The target is phosphoribosyl-AMP cyclohydrolase: MSRPTPRTPSPPPSSLDPAVAGRLKRNADGLVAAVAQQYDTGEVLMLGWMDDEALHRTLTTGRCTYWSRSRGEYWVKGDTSGHFQWVKSVALDCDGDTVLVKVDQVGAACHTGDRTCFDSGQLALDG

The starting nanobody is: QVQLVESGGGSVQAGGSLRLSCAASGSLAEINAVGWYRQAPGKQRELVAAIDNLGSPGYADFVKGRFTISRDNAKNTVYLQMNSLKPEDTAVYYCKARRVFLGRVYRVEEYWGQGTQVTVSS

Folding the sequences together gives this model.
Amino acid sequence: MSRPTPRTPSPPPSSLDPAVAGRLKRNADGLVAAVAQQYDTGEVLMLGWMDDEALHRTLTTGRCTYWSRSRGEYWVKGDTSGHFQWVKSVALDCDGDTVLVKVDQVGAACHTGDRTCFDSGQLALDG
Amino acid sequence: QVQLVESGGGSVQAGGSLRLSCAASGSLAEINAVGWYRQAPGKQRELVAAIDNLGSPGYADFVKGRFTISRDNAKNTVYLQMNSLKPEDTAVYYCKARRVFLGRVYRVEEYWGQGTQVTVSS
Repeated sequence: MSRPTPRTPSPPPSSLDPAVAGRLKRNADGLVAAVAQQYDTGEVLMLGWMDDEALHRTLTTGRCTYWSRSRGEYWVKGDTSGHFQWVKSVALDCDGDTVLVKVDQVGAACHTGDRTCFDSGQLALDG
Repeated sequence: QVQLVESGGGSVQAGGSLRLSCAASGSLAEINAVGWYRQAPGKQRELVAAIDNLGSPGYADFVKGRFTISRDNAKNTVYLQMNSLKPEDTAVYYCKARRVFLGRVYRVEEYWGQGTQVTVSS
């Protein structure tokens, strides 16, 4: 069965700095993509999703905080696994629909145990 | 600028308990996260546990529910309760604080304590 059609969102109340919030281009669910990149090697670790409050928590705690679409809740990377993502820097892409979070990733970023969520998913290029 | 003083280390028999304290100069409200690290002789320093300014704790896998990190804002202190201690927990334990600055450029400062020795005898 299809998912419900999302309504056009209004900006949610949030503790996020209004100057930052005004730069975000959120999708229909009120979310922006968040790319976690290892700060020194440049490896792309994973992609997650953030609303205004998740971004606010990421900035103010120094730990990557994501919105879980499947569970409908916030989650702090590493709280259960110990595989923390310590924030080193945060940037918006040019149109504000993606956040790049450079992190110091402790251990594996992926629940599979892989360093990155992309390690096991290589696609064939011949076909 | 932020000074951290660890205490509570010492010697204990295997299976025993210790509580480490990390007291911060100034208010913990200005400290975004506090972590405990340990370093055994000949080994690299490793993260044990951390807690952020929202009270969210995280633990390394080797802790396996034996340690609990907590914060007491009234005392400007972060605690590491260590239960069921094993000889392999023997190390110098360090407190690290992270302070985040949200100006024109996102900036992080880190501060380390001097360390406290934990020795677990079999």

All structures and binding effects described here are computed predictions, and none is measured.

What does Asp52Thr do in the binder's CDR2?

Predicted binding is reduced, so the starting design remains the template, the best design so far and the basis of the next mutant. Asp52 rests against the target's Thr61. With threonine there, the binder cannot be placed reliably, so no new contacts explain the loss.

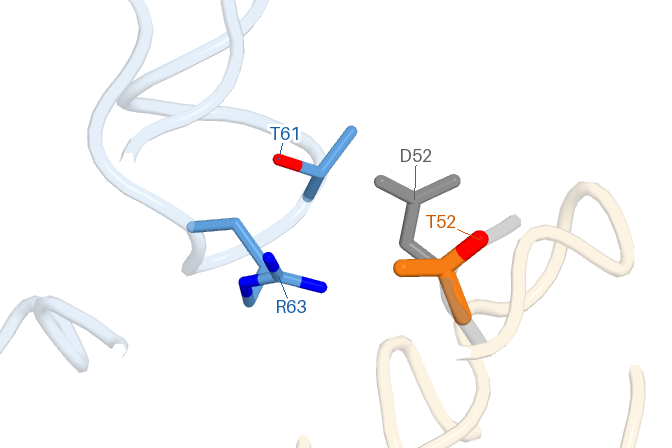
Asp52Thr near target Thr61 and Arg63, with the old side chain gray, the new one orange and target residues blue. These views use one predicted model apiece and draw its polar contacts as dashes; a bond that most other predictions lack is treated as absent in the text.

How does Arg98Gln in CDR3 fare?

The modelled interface improves greatly, and this mutant becomes the template. Arginine hydrogen-bonds to the target backbone at Gly62 and Val87 and lies against target Trp86. Glutamine keeps the Gly62 bond and the Trp86 contact. Elsewhere, binder Tyr37 gains a hydrogen bond to Trp86 as binder Leu47 leaves that ring, and binder Ala33 and Asp61 meet target Arg63 and Ser81, respectively. A shorter, neutral side chain may suit a surface that already carries the positive charges of Arg63 and Lys88.

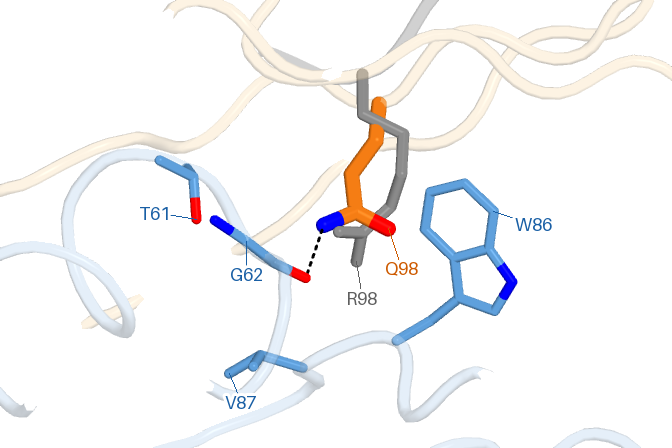
Arg98Gln with target Thr61, Gly62, Trp86 and Val87.

What happens with Asn32Thr + Ala33Glu + Val108Glu?

This mutant is predicted to bind far worse and is dropped. In the template, Asn32 bonds to the backbone of target Thr60, Ala33 sits against target Arg63 and Trp86, and Val108 touches target Lys88. The mutant has no dependable pose. Glutamate may be too large for position 33, though none of the three swaps is tested alone.

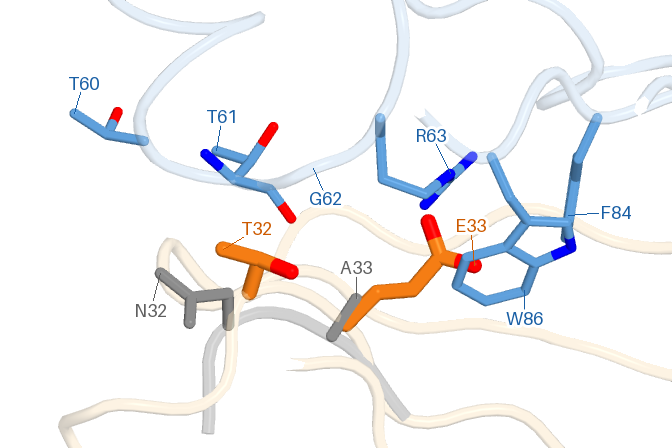
Ala33Glu and Asn32Thr, laid onto the template's pose, near target Thr60, Thr61, Arg63 and Trp86.

What about Gly58Glu + Tyr59Phe + Leu102Gly?

Predicted binding falls sharply, and the template stands. Before the swaps, Gly58 grazes target Asp79 and Phe84, Tyr59 pairs its backbone with that of target Gly82, and Leu102 leans on target Leu59. Afterwards the binder's placement is uncertain. Glutamate at 58 could crowd Phe84 or repel Asp79, but the other swaps may share the blame.

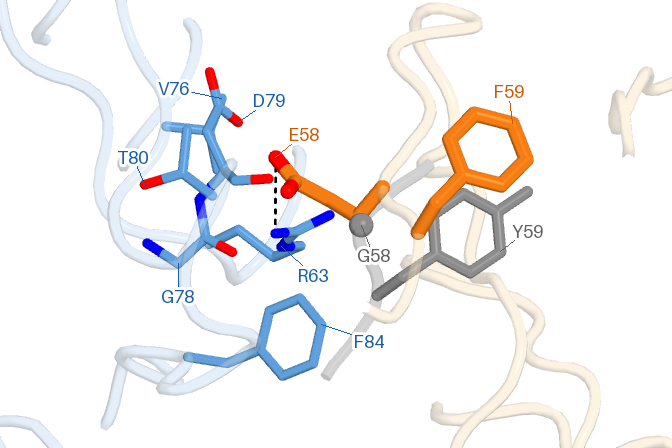
Gly58Glu and Tyr59Phe near target Gly78, Asp79, Thr80 and Phe84.

Does Glu110Asp in CDR3 make a difference?

It is expected to hurt, so glutamate stays. Both acids form a salt bridge with target Lys88, and the contact changes lie elsewhere. Binder Gln98 trades its bond to the backbone of target Gly62 for one to Val87 and leaves target Trp86, while binder Ala33 loses target Arg63. Holding the salt bridge with an acid one carbon shorter may pull the binder out of position.

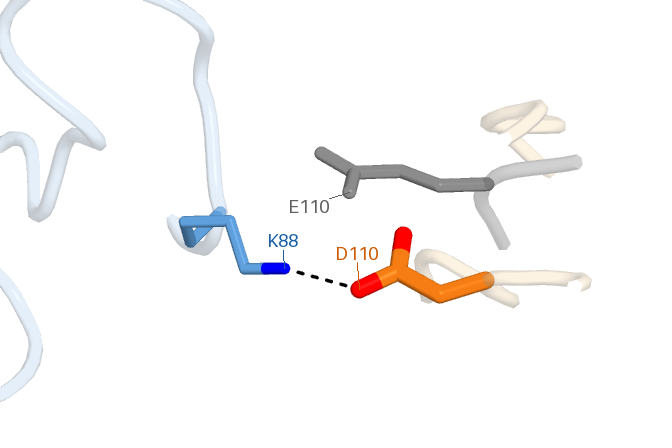
Glu110Asp beside target Lys88.

What comes of Asn32Gly + Val34Met + Pro57Thr + Val100Ile?

Predicted binding is improved, and all four swaps enter the template. Ile100 in CDR3 settles against target Thr60 and Thr61, where valine only skimmed the surface. Gly32 gives up asparagine's bond to Thr60, but neighbouring Ala33 gains a backbone-to-backbone hydrogen bond with Thr61. Positions 34 and 57 remain marginal. Elsewhere, binder Tyr37 and Gln98 close in on target Trp86 and Gly62, while binder Asp61 and Tyr106 release target Ser81 and Lys88. A flexible glycine and a larger isoleucine plausibly improve the fit around this helix end, though neither can be credited alone.

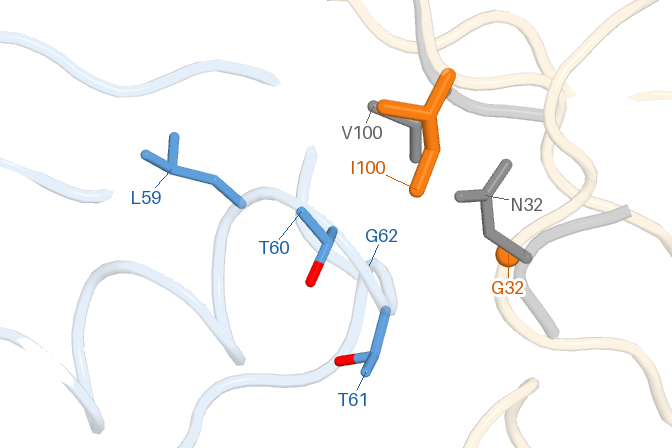
Val100Ile and Asn32Gly with target Leu59, Thr60, Thr61 and Gly62.

How does Ala33Ser in CDR1 compare?

Predicted binding is essentially unchanged, and the template keeps alanine. Serine preserves the backbone pairing with target Thr61 and the contacts with target Arg63 and Trp86, and adds a hydrogen bond to the Thr61 backbone. That bond may only repay the cost of taking a hydroxyl out of water.

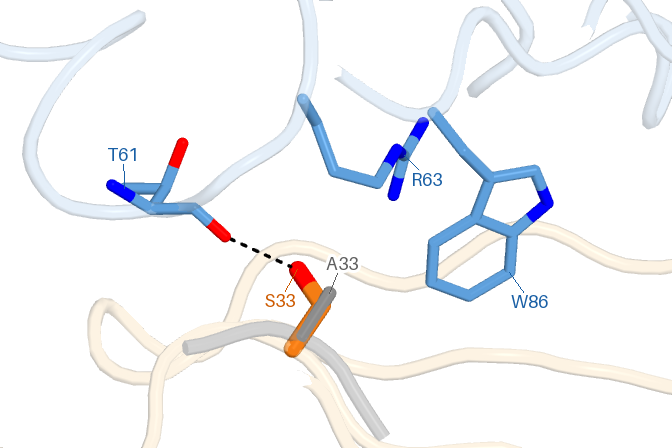
Ala33Ser among target Thr61, Arg63 and Trp86.

What is the effect of Ala33Gly + Thr57Val + Leu102Val + Tyr106Ile?

The modelled interface deteriorates badly, and nothing is kept. Tyr106 in CDR3 hydrogen-bonds to the backbone of target Leu59 and spreads over target Leu59, Val87, Ser89 and Val90. Isoleucine loses the bond and reaches only Leu59 and Val90. Gly33 keeps its backbone pairing but has no methyl to set against target Arg63 and Trp86, and binder Tyr37 and Lys96 also stop pressing on Trp86. These losses seem to outweigh Val102's new contacts with target Asp17 and Leu59. Position 57 stays peripheral.

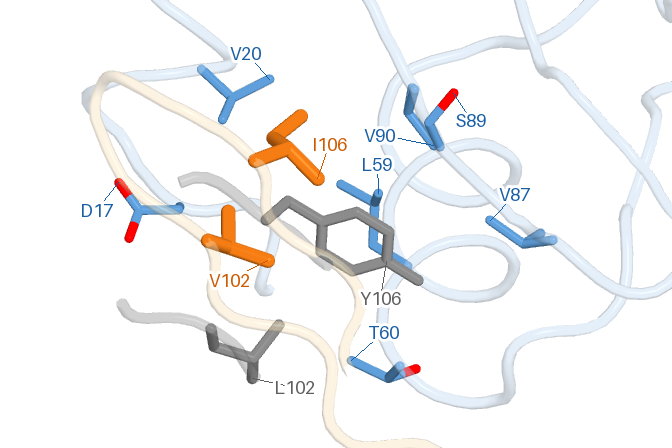
Tyr106Ile and Leu102Val with target Asp17, Leu59, Val87, Ser89 and Val90.

And Asp52Asn?

It is inferior by the score, so aspartate stays. Both side chains lie against target Thr61, and the contacts do not explain the difference. Since asparagine has nearly the same shape, and threonine also fared worse, the negative charge may be what matters, perhaps because target Arg63 is close.

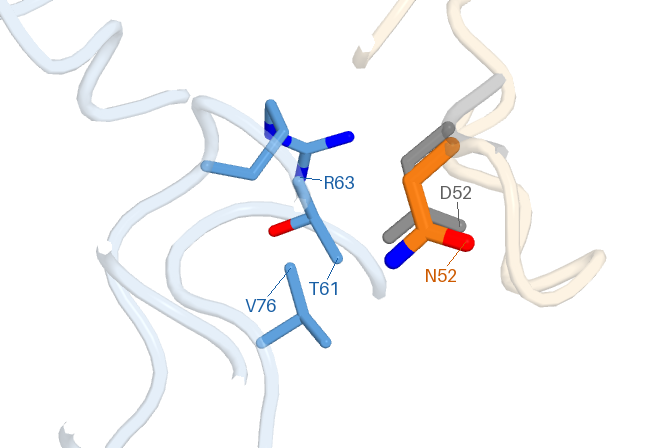
Asp52Asn near target Thr61, Arg63 and Val76.

Where does Thr57Asn + Tyr59Ile + Val108Ala lead?

Predicted binding is reduced, leaving the template as it is. Positions 57 and 59 make only glancing contacts before and after. Val108, however, sits on target Val87 and Lys88, which alanine hardly reaches. Binder Gln98 and Tyr106 also lose their bonds to the target backbone at Gly62 and Leu59. Valine's bulk may help seat CDR3, though this mutant does not isolate it.

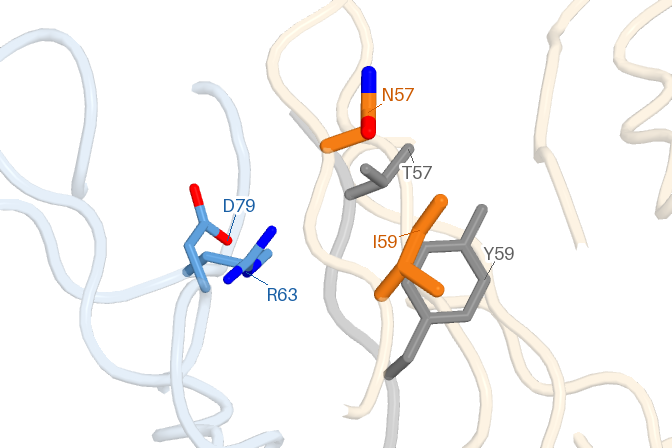
Tyr59Ile and Thr57Asn with target Arg63 and Asp79.

What does Gly35Leu do in CDR1?

It is expected to hurt severely and is discarded. Gly35 lies just within reach of target Trp86, and with leucine there the binder has no trustworthy placement. The likely reason is that glycine leaves room for the tryptophan ring and leucine fills that room.

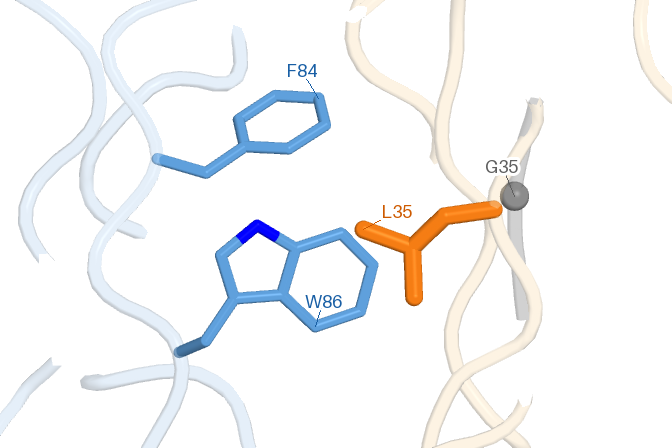
Gly35Leu, laid onto the template's pose, beside target Phe84 and Trp86.

How does Ala50Leu + Asn53His + Tyr106Trp turn out?

The mutant is predicted to bind much worse and is not carried forward. Leu50 still touches target Phe84 and Trp86 and adds target Arg63. Trp106 keeps the bond to the backbone of target Leu59 and adds contact with target Lys88. His53 loses asparagine's bond to target Thr60, and binder Gln98 loses its bond to target Gly62, although binder Ser56 gains one to Arg63. The contacts scarcely account for so large a drop, but three bigger side chains may strain the fit.

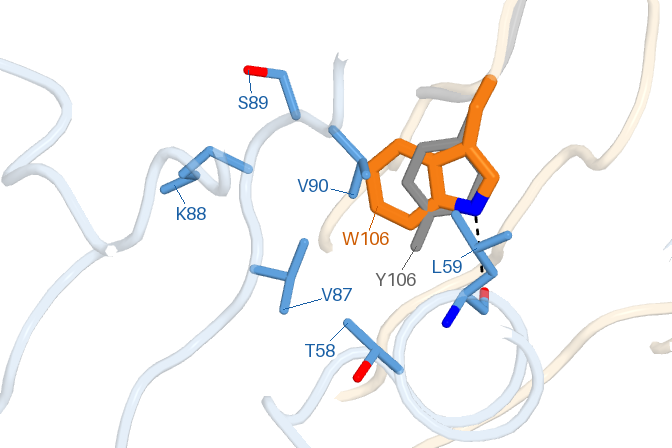
Tyr106Trp with target Leu59, Val87, Lys88, Ser89 and Val90.

What follows from Thr57Pro + Ile100Val + Tyr106Phe?

Predicted binding is greatly reduced, and the template holds. The first two swaps restore starting residues: Pro57 remains at the fringe, and Val100 loses isoleucine's close fit on target Thr60 and Thr61. Phe106 covers the same residues as tyrosine but lacks the hydroxyl that bonds to target Leu59. Binder Asn53 also loses its hold on Thr60 and Thr61. The missing hydroxyl and the smaller residue at 100 are both plausible causes.

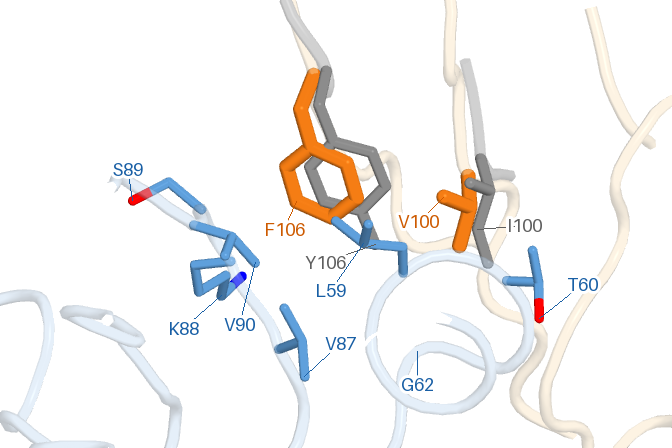
Tyr106Phe and Ile100Val with target Leu59, Thr60, Gly62, Val87 and Val90.

How does the binder respond to Gly32Val + Ser56Gly?

The modelled interface deteriorates markedly, so neither swap is kept. Val32 gains contact with target Thr61, but binder Ala33 loses its backbone pairing with that residue and its contact with target Arg63. Binder Tyr37 no longer presses on target Trp86, and Gly56 forfeits serine's hydrogen bond to target Asp79. A branched residue at 32 may distort CDR1 while the loss of serine loosens CDR2.

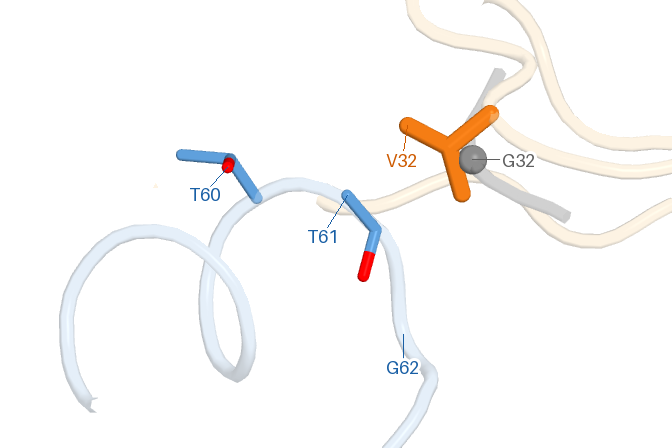
Gly32Val near target Thr60, Thr61 and Gly62.

What about Gly58Val + Tyr59Trp + Leu102Glu + Tyr106Leu?

This mutant is far inferior by the score and is set aside. It yields no reliable pose. In the template, positions 58, 59 and 102 only brush the target, whereas Tyr106 is well engaged. Leucine's side chain cannot supply the hydrogen bond to target Leu59, and valine at 58 may crowd target Phe84, but the four effects cannot be separated.

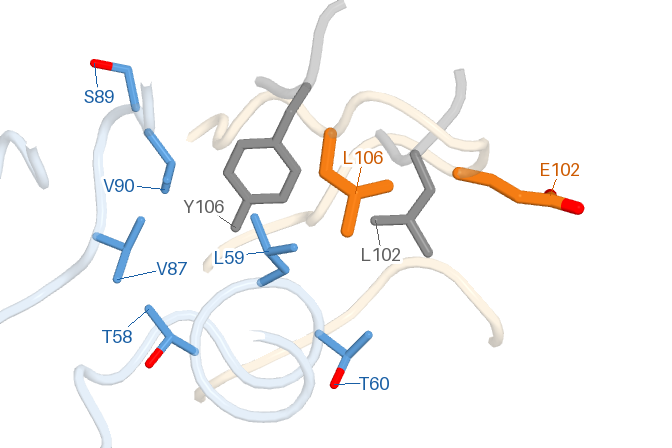
Tyr106Leu and Leu102Glu, laid onto the template's pose, with target Leu59, Thr60, Val87 and Val90.

What happens with Ala33Ser + Gly58Ala + Arg107Ser?

The mutant is predicted to bind better and becomes the template. Ala58 sets its methyl on target Phe84, which binder Leu47 leaves. Ser33 again adds a bond to the backbone of target Thr61 and now touches target Phe84 and Trp86. Target Arg63, no longer against position 33, forms a salt bridge with binder Asp52 and a hydrogen bond with the backbone of binder Ser56. Position 107 has no stable contact either way. Since Ala33Ser alone was neutral, the gain presumably needs at least one of its companions, and Ala58 is the one at the interface.

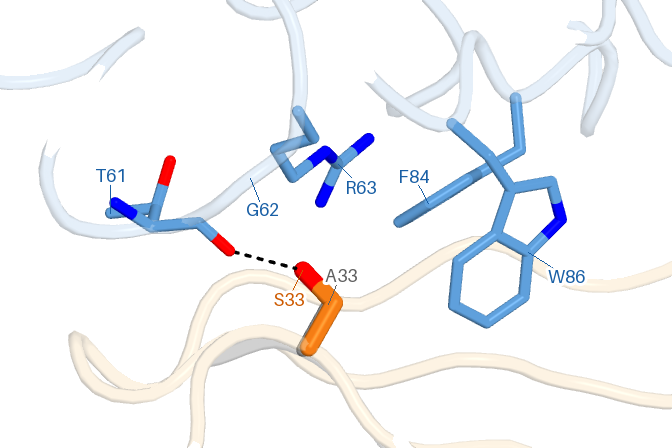
Ala33Ser with target Thr61, Gly62, Arg63, Phe84 and Trp86.

How does Ile31Leu + Asn53Ser fare?

Predicted binding is improved, and both swaps join the template. Neither residue at 31 engages the target steadily. Ser53 gives up asparagine's bond to the backbone of target Thr60 and only grazes Thr60 and Thr61, while binder Asp52 also loses contact with Thr61. The contacts do not explain the gain, but they suggest that the bond from position 53 is dispensable.

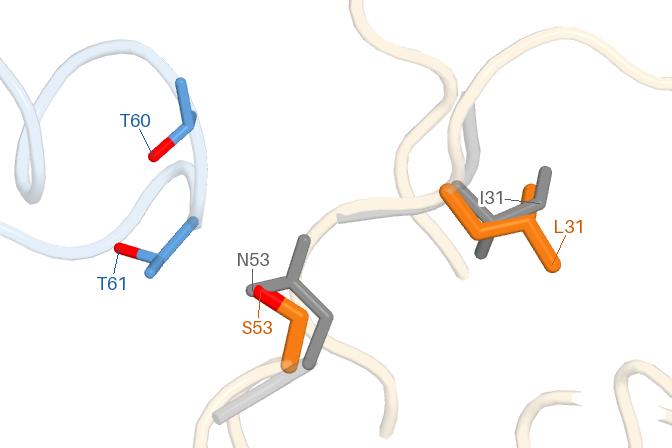
Asn53Ser and Ile31Leu with target Thr60 and Thr61.

What does Asp52Ala + Leu54Tyr + Ser56Arg + Tyr59Phe do to CDR2?

These swaps are expected to hurt greatly, and the template is retained. The mutant cannot be positioned with confidence. Alanine removes the acid that pairs with target Arg63, and arginine replaces a serine bonded to target Arg63 and Asp79, so charge repulsion is a possible cause. Tyrosine also adds bulk where Leu54 fits against target Arg57 and Thr61. Binder Tyr59 has only faint contacts to lose.

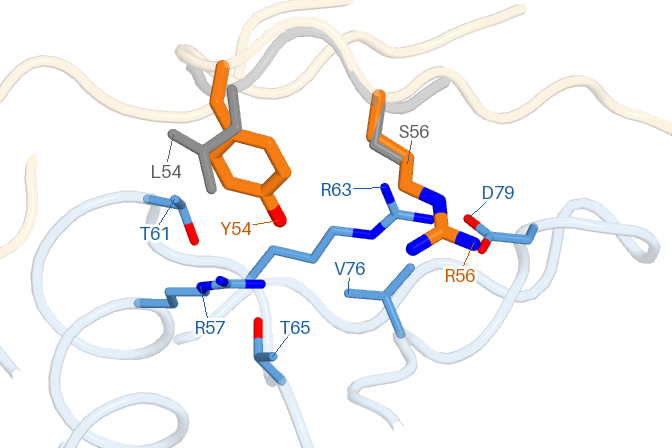
Ser56Arg and Leu54Tyr, laid onto the template's pose, near target Arg57, Thr61, Arg63 and Asp79.

Which design comes out best?

It carries Ile31Leu + Asn32Gly + Ala33Ser + Val34Met + Asn53Ser + Pro57Thr + Gly58Ala + Arg98Gln + Val100Ile + Arg107Ser. Its interface is modelled with confidence, and it is predicted to bind far better than the starting nanobody.

Its sequence is: QVQLVESGGGSVQAGGSLRLSCAASGSLAELGSMGWYRQAPGKQRELVAAIDSLGSTAYADFVKGRFTISRDNAKNTVYLQMNSLKPEDTAVYYCKAQRIFLGRVYSVEEYWGQGTQVTVSS

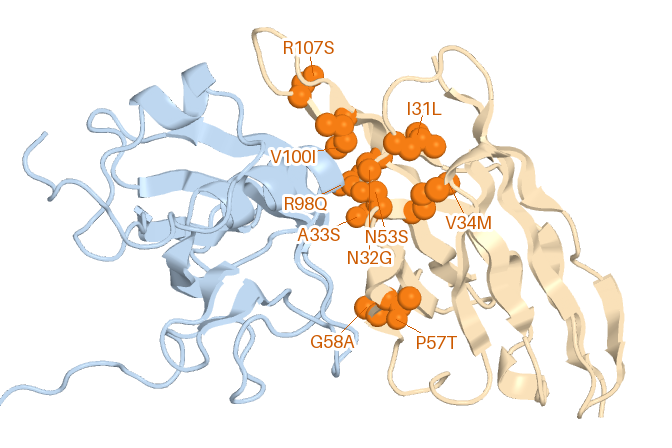
The final complex, with the target pale blue, the binder pale orange and side chains that differ from the start as orange spheres.

What does this target want from a binder?

The predictions favor a close but uncrowded fit around target Phe84 and Trp86, with small residues at binder positions 33, 35, 50 and 58, and binder Tyr37, Lys96 and Gln98 against the tryptophan. Neutral glutamine in place of arginine at 98, still bonding to the target backbone, is the clearest single gain.

Along the target's Leu59 to Thr61, they favor backbone pairing from binder position 33 and a tyrosine at 106 that offers both a ring and a hydroxyl. Glycine at 32 and isoleucine at 100 also appear to suit this stretch, though the evidence for 32, 100 and 106 comes from combined swaps. The target's charged residues are best met by binder Asp52 for Arg63, Ser56 for Arg63 and Asp79, and the full length of Glu110 for Lys88, with Leu54 resting on Arg57.

The predictions disfavor removing the charge at 52, shortening the acid at 110 and putting a bulky residue at 35. Less directly, they argue against valine at 32, glutamate at 33, valine or glutamate at 58, and every replacement tried for Tyr106. An added contact or hydrogen bond does not by itself improve predicted binding.